# A nanobody against a Por secretion system sorting domain protein

Our target is a Bacteroidaceae protein annotated as containing a Por secretion system C-terminal sorting domain; we may be looking at just one domain of it. The site is a patch of β-strands and neighboring loops, with tyrosines and small aliphatic side chains on the strands.

Target sequence: MDKRSNKTFEFQLDTEKGVLCLSDLLINTMVYLYNDNGYLQVKELCISSSLTLELPKRGTYVLVILHPASEVVVRRIIY

Starting nanobody: QVQLVESGGGLVQPGRSLRLSCAASGYTGPIILMAWYRQAPGKQRELVASILRDGGTKYADSVKGRFTISRDNGKNTVYLQMNSLKPEDTAVYYCNVDNTDYWGQGTQVTVSS

Structure prediction before any mutation:
């Protein structure tokens, strides 16, 4: 199974400051961010089309995007 | 090398139950998302259920209330309890981890009188 999304959201990572900006999110999207040890750092219900996340340290994170109208998105983020 | 081994399928009568298991090996680091998909002949593979490392779940509408996904993080194993099985549940069931392109052989579930 390939990764699937029926809507494209955008993200930009500021690799200097460790800031991850999500845009074009569907309203009522759940955003989860896990660190490289598998611990949940962010669980956010987005009521707007954008969300900014701070990455507290260098490392790999896993971003999970859930919305009822779309397939689950899993993205690895390297900071 | 990631390996996925599904088991627990079989031939059962409508209304009966089956429990599927899938063990993941060769994965480095924690597995965040585990999922079950199914594919019937002539159809595309479809999501049945998914579960996050912290326990959050998502189910296809066609299985809500009948199927329960669970996982054992210590064993990197995901389970699917399938109750009240119907003929339309007939398919090969596959597990998947973190939406990767790795797939196992799957396990056949056949529901027929």
């Amino acid at each position: 199974m390939d990764k699937r999304s029926n809507k494209t959201f955008e993200f930009q990572l500021d690799t200097e400051k460790g800031v991850l900006c999500l845009s074009d999110l569907l309203i009522n999207t759940m955003v989860y961010l896990y660190n490289d040890n598998g611990y949940l750092q962010v669980k956010e219900l987005c009521i707007s089309s954008s969300l900014t996340l701070e990455l507290p340290k260098r490392g790999t994170y896993v971003l999970v995007i859930l919305h009822p109208a779309s397939e689950v998105v899993v993205r690895r983020i390297i900071y | 090398q990631v390996q996925l081994v599904e088991s627990g399928g079989g031939l059962v009568q409508p209304g009966r139950s089956l429990r599927l298991s899938c063990a993941a090996s060769g994965y480095t680091g924690p597995i965040i998302l585990m999922a079950w998909y199914r594919q019937a002949p002539g159809k595309q593979r479809e999501l049945v259920a998914s579960i996050l490392r912290d326990g959050g779940t998502k189910y296809a509408d066609s299985v809500k209330g009948r199927f329960t996904i669970s996982r054992d993080n210590g064993k990197n194993t995901v389970y699917l309890q399938m109750n009240s099985l119907k003929p339309e549940d007939t398919a090969v069931y596959y597990c998947n981890v973190d939406n990767t392109d790795y797939w196992g052989q799957g396990t056949q579930v056949t529901v027929s009188s």

Numbering runs sequentially along each chain, without an antibody scheme. Every structure and outcome here is computed, and none has been checked by experiment.

At the start, the nanobody's CDR1 meets the target's D36–G38 loop and the adjacent strands, CDR2 lies by target Y32 and Y34, and CDR3 reaches target V72 and V74. We compare each variant with the reference, meaning the best design so far.

## 1. D54S

We try D54S in CDR2, and binding drops sharply, per the model. The binder's aspartate hydrogen-bonds to target Y34; with serine, the complex has no reliable placement. Serine can hydrogen-bond too, but it may be too short to reach. We keep D54.

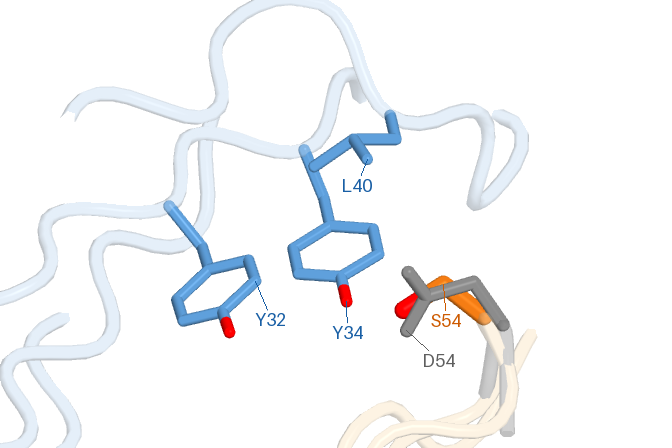
D54S overlaid on the reference pose near target Y32, Y34 and L40, with the old side chain gray, the new one orange and target residues blue. Dashes in these pictures mark polar contacts in a single prediction; the text counts only contacts that most of the models share.

## 2. Y27R

Relative to the reference, Y27R seems to leave complex formation unaffected. This CDR1 tyrosine only grazes target R76, and arginine finds no lasting partner. There is apparently little to lose here, and Y27 stays.

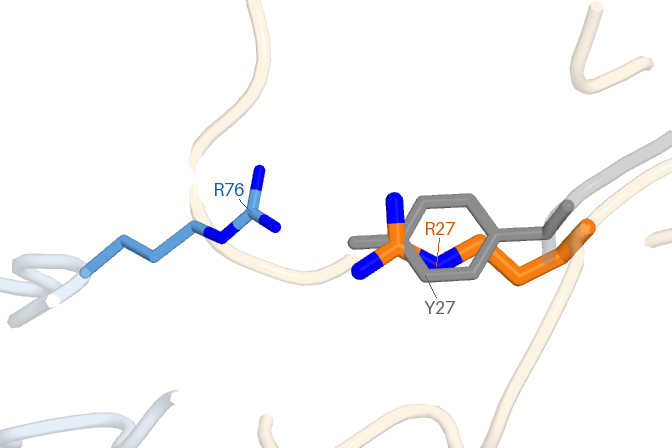
Y27R beside target R76.

## 3. I32W

Predicted binding with I32W worsens greatly. The binder's isoleucine, in CDR1, rests against target Y34 and V62, whereas the tryptophan variant finds no convincing pose. Both side chains are hydrophobic, so the likely trouble is fitting a broad, rigid ring into that space. I32 remains.

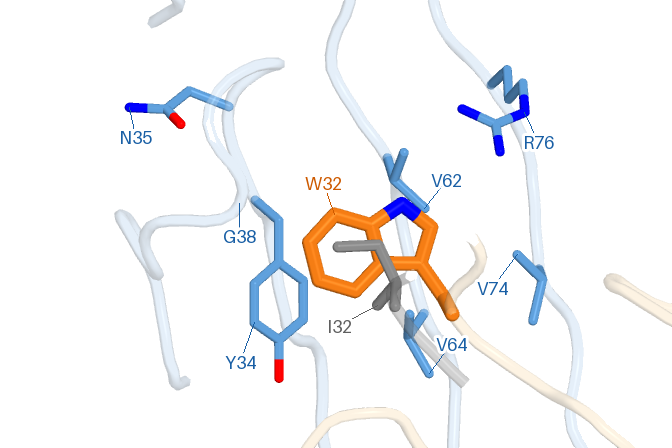
I32W with target Y34, G38, V62 and V64.

## 4. L33S

Next door we try L33S, and modelled binding falls steeply. The binder's leucine covers target V72 and V74, and with serine the docking becomes uncertain. A small polar group probably leaves those valines without a nonpolar partner. The reference is unchanged.

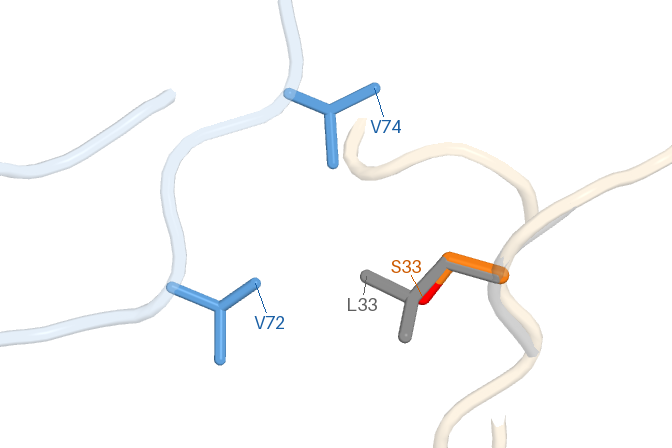
L33S overlaid on the reference pose, with target V72 and V74.

## 5. G56D

G56D, in CDR2, is predicted to favor complex formation. Glycine makes no steady contact. Aspartate lies against target Y32, hydrogen-bonds to it, and forms a salt bridge with target K43. A carboxylate suits this spot, where a hydroxyl and a positive charge sit close together.

Nearby, binder R53 gains a hydrogen bond to the backbone of target G38, and binder D54 settles against target L40. This variant becomes the reference.

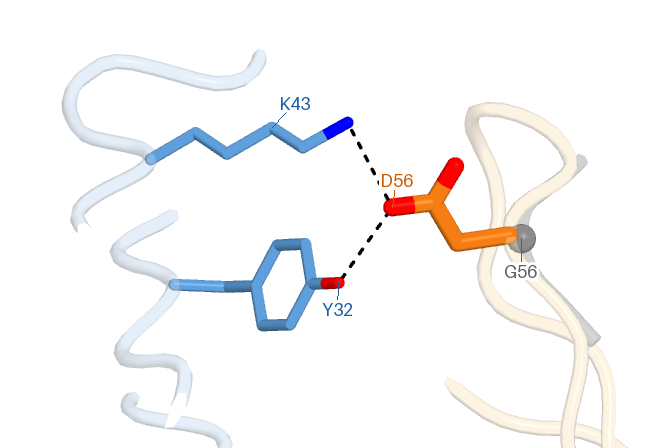
G56D with target Y32 and K43.

## 6. P30M+D98N

Computed binding with P30M+D98N worsens. In CDR1, proline sits against target D36, N37 and G38, and methionine keeps only N37 and G38. In CDR3, the binder's D98 forms a salt bridge with target R76, while neutral asparagine merely brushes target V74. Either loss could matter, and we cannot separate them. Neither replacement is kept.

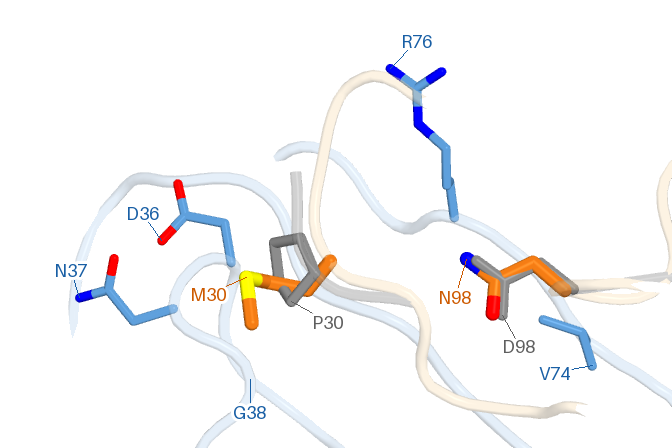
P30M+D98N with target D36, N37, G38, V74 and R76.

## 7. P30G

We try P30G alone, and the model has binding dropping. Glycine gives up proline's contact with the target's D36–G38 loop, and may also make CDR1 floppier. Binder I32 picks up target G38, and binder D54 forms a salt bridge with target K43, but these gains apparently fall short. Proline stays.

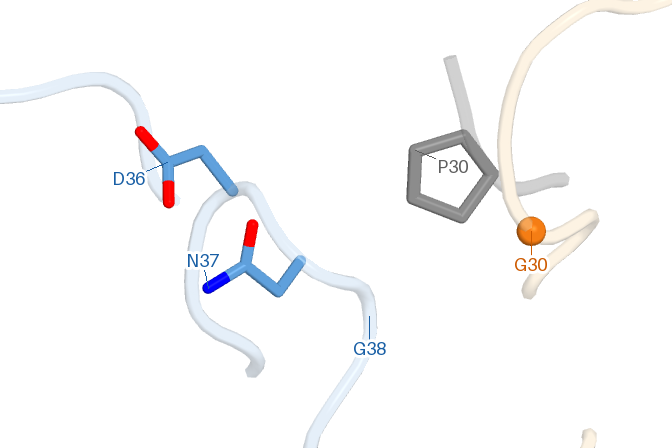
P30G against target D36, N37 and G38.

## 8. G29H

Compared with the reference, G29H seems to favor the complex. Glycine at this CDR1 position has no stable partner, and histidine only just reaches target R76. So faint a contact does not explain the gain; an effect on loop shape is one possibility. We carry H29 forward.

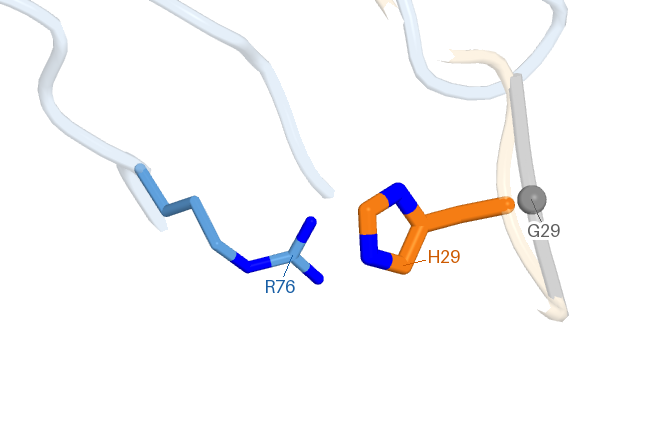
G29H near target R76.

## 9. L52G+D56W

Binding with L52G+D56W is expected to worsen. In CDR2, glycine loses the leucine's packing against target Y32 and V64. Tryptophan spreads over target Y32, V64, L66 and V72 and hydrogen-bonds to Y34, but gives up the aspartate's hydrogen bond to Y32 and salt bridge to K43. Binder D54 gains packing on target Y34, while binder L33 loses target V72.

Notice that the broad new contact does not rescue the pair, though we cannot say which replacement costs more. We keep L52 and D56.

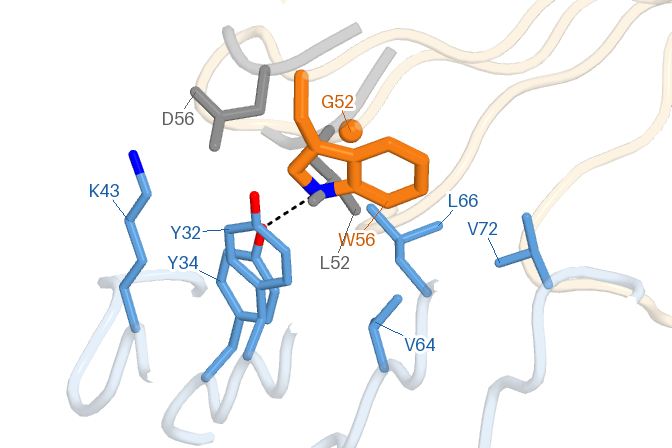
L52G+D56W with target Y32, Y34, K43, V64, L66 and V72.

## 10. P30A

We try P30A, and binding drops, per the model. In the current reference, proline touches target N37 and G38; alanine reaches only N37. As with glycine, a very small residue seems a poor substitute against this loop. P30 is retained.

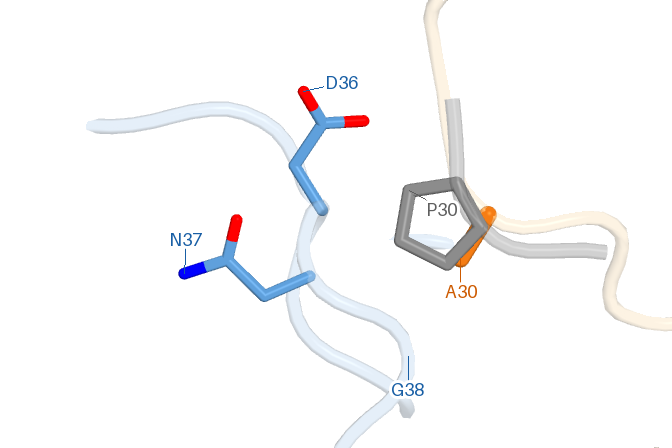
P30A with target D36, N37 and G38.

## 11. L33M+S50I

Together, L33M+S50I seem to favor complex formation. Methionine preserves the leucine's contacts with target V72 and V74. In CDR2, serine hardly reaches target V72, whereas isoleucine packs against it. Fuller nonpolar cover of the valines is a plausible reason, but neither replacement is tested alone. Both enter the reference.

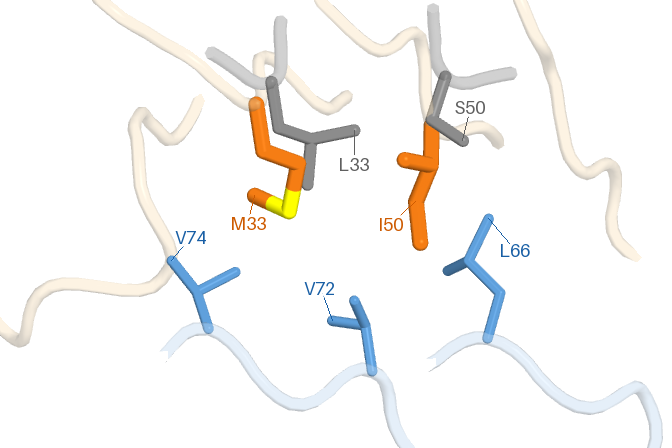
L33M+S50I with target L66, V72 and V74.

## 12. N99Q

Predicted binding with N99Q holds. The CDR3 asparagine hydrogen-bonds to the backbone of target V72 and rests on V74. The longer glutamine bonds to the backbone of both valines and packs against both, yet brings no clear gain, perhaps because its extra flexibility has a cost. We stay with N99.

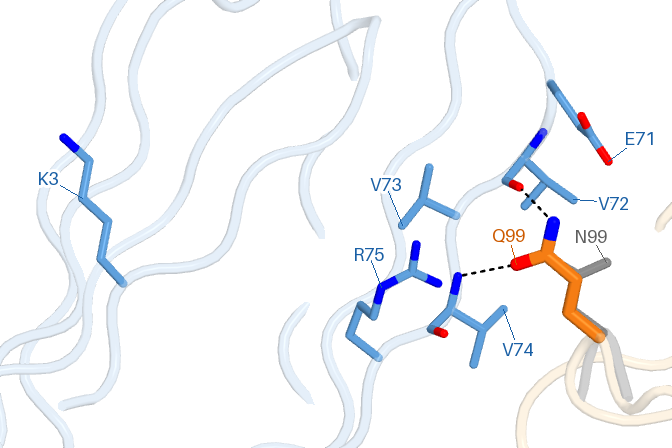
N99Q along the target strand containing V72, V73 and V74.

## 13. M33F+D56E

We try M33F+D56E, and modelled binding declines. Phenylalanine still covers target V72 and V74, and glutamate retains the aspartate's interactions with target Y32 and K43. With the partners unchanged, the contacts do not explain the loss. The rigid ring or the longer acid might fit less comfortably. Both are set aside.

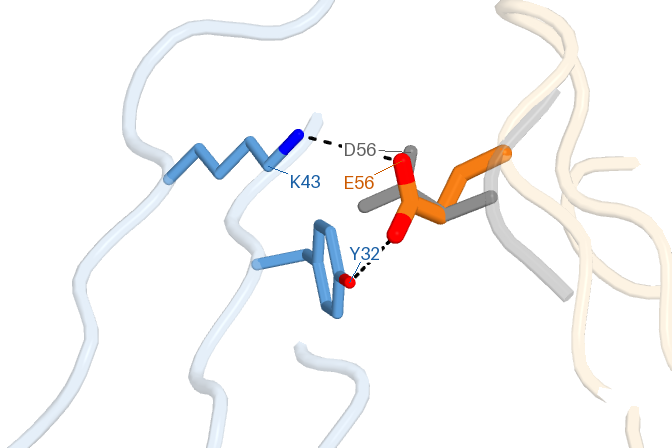
The D56E replacement with target Y32 and K43.

## 14. I32T+L52W

I32T+L52W is predicted to strongly disfavor the complex. In the reference, binder I32 packs against target Y34 and V62, and binder L52 against target Y32, V64 and L66. The variant has no dependable pose. Threonine makes one hydrophobic contact smaller and more polar, while tryptophan may crowd the other; either could be responsible. The reference stands.

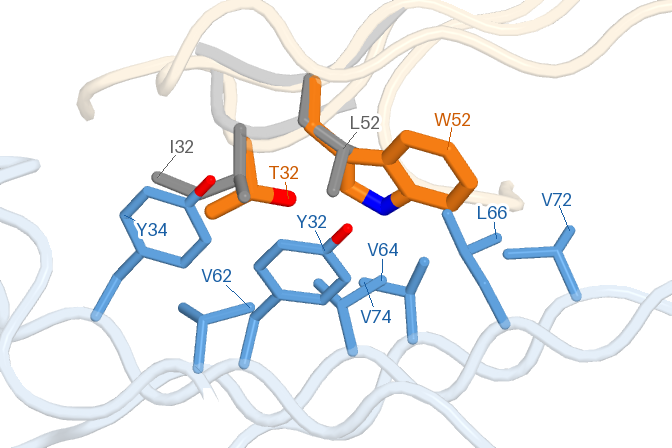
I32T+L52W overlaid on the reference pose, with target Y32, Y34, V62, V64 and L66.

## 15. H29W

Computed binding with H29W holds. The binder's histidine now grazes target D36, and tryptophan grazes target R76 instead. Since the two rings fare alike, a specific histidine interaction is an unlikely reason for the earlier gain over glycine. H29 stays.

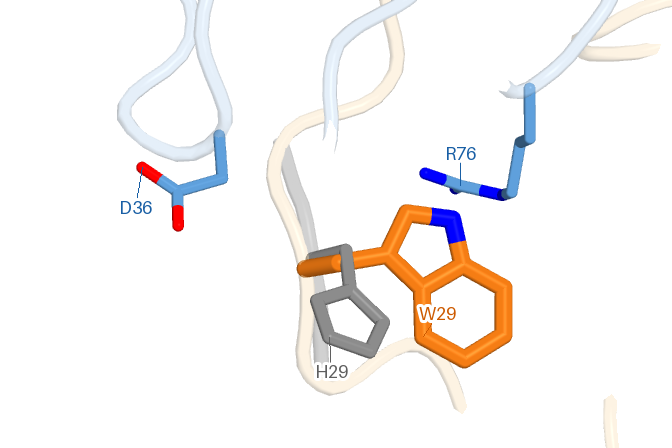
H29W with target D36 and R76.

## 16. L52Y

We try L52Y, and binding falls sharply, per the model. Leucine nestles among target Y32, V64 and L66, but the tyrosine variant cannot be placed with confidence. This single replacement suggests that the space is poorly suited to a large aromatic, consistent with the variant containing L52W. We keep leucine.

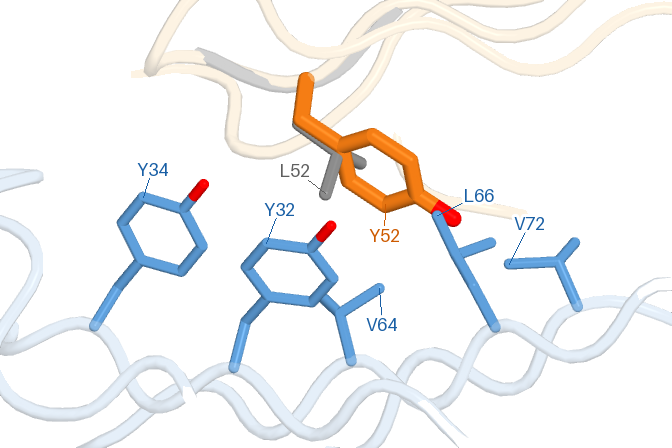
L52Y overlaid on the reference pose, with target Y32, Y34, V64, L66 and V72.

## 17. P30Q

Relative to the reference, P30Q seems to leave complex formation unaffected. Glutamine keeps proline's contact with target N37 and loses G38, just as alanine does. Here, though, binder Y27 gains a hydrogen bond and binder D98 a salt bridge, both to target R76, which may compensate. With no net advantage, P30 remains.

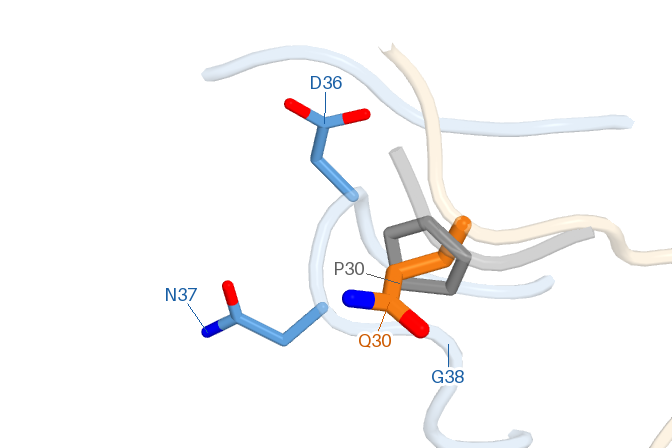
P30Q beside target D36, N37 and G38.

## 18. D54Y

Binding with D54Y is predicted to hold. Aspartate hydrogen-bonds to target Y34 and touches L40. Tyrosine packs against both and hydrogen-bonds to the backbone of target G38, as binder R53 now does again. So a negative charge seems dispensable, at least in this background. Recalling serine, we can infer that reaching these neighbors matters more. D54 is kept.

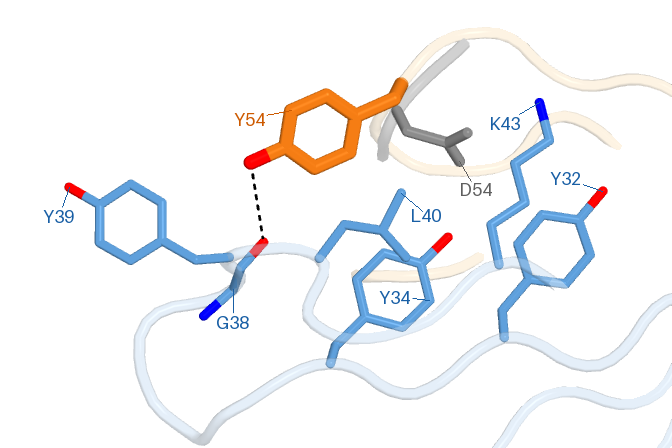
D54Y with target Y34, G38 and L40.

## The resulting design

The best design overall comes from variant 11 and carries G29H+L33M+S50I+G56D. It is predicted to bind far better than the start, and its interface is modelled with confidence.

Final nanobody: QVQLVESGGGLVQPGRSLRLSCAASGYTHPIIMMAWYRQAPGKQRELVAIILRDGDTKYADSVKGRFTISRDNGKNTVYLQMNSLKPEDTAVYYCNVDNTDYWGQGTQVTVSS

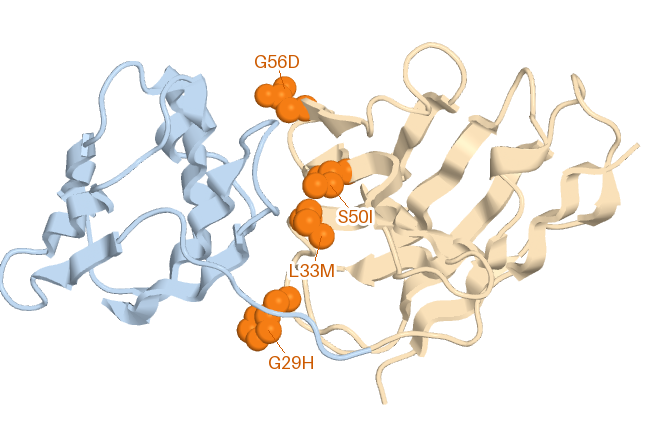
The whole final complex, with the target pale blue, the binder pale orange and side chains that differ from the start as orange spheres.

## What this target wants from a binder

The predictions favor a center of medium-sized nonpolar side chains: binder I32 against target Y34 and V62, binder L52 against target Y32, V64 and L66, and binder M33 with I50 over the target's V72–V74 patch.

Around that center, they favor aspartate at binder 56, facing target Y32 and K43. Binder 54 appears to need enough reach to engage target Y34, which aspartate or tyrosine provides. At binder 99, either asparagine or glutamine can bond to the target backbone. Binder K58 also bonds to backbone, at target H67 and S70, though it is never varied. At the rim, the predictions favor proline or glutamine at binder 30, and histidine or tryptophan over glycine at 29.

They argue against large aromatics at binder 32 and 52, serine at 33 or 54, and glycine or alanine at 30. On this surface, additional contacts alone do not guarantee better predicted binding.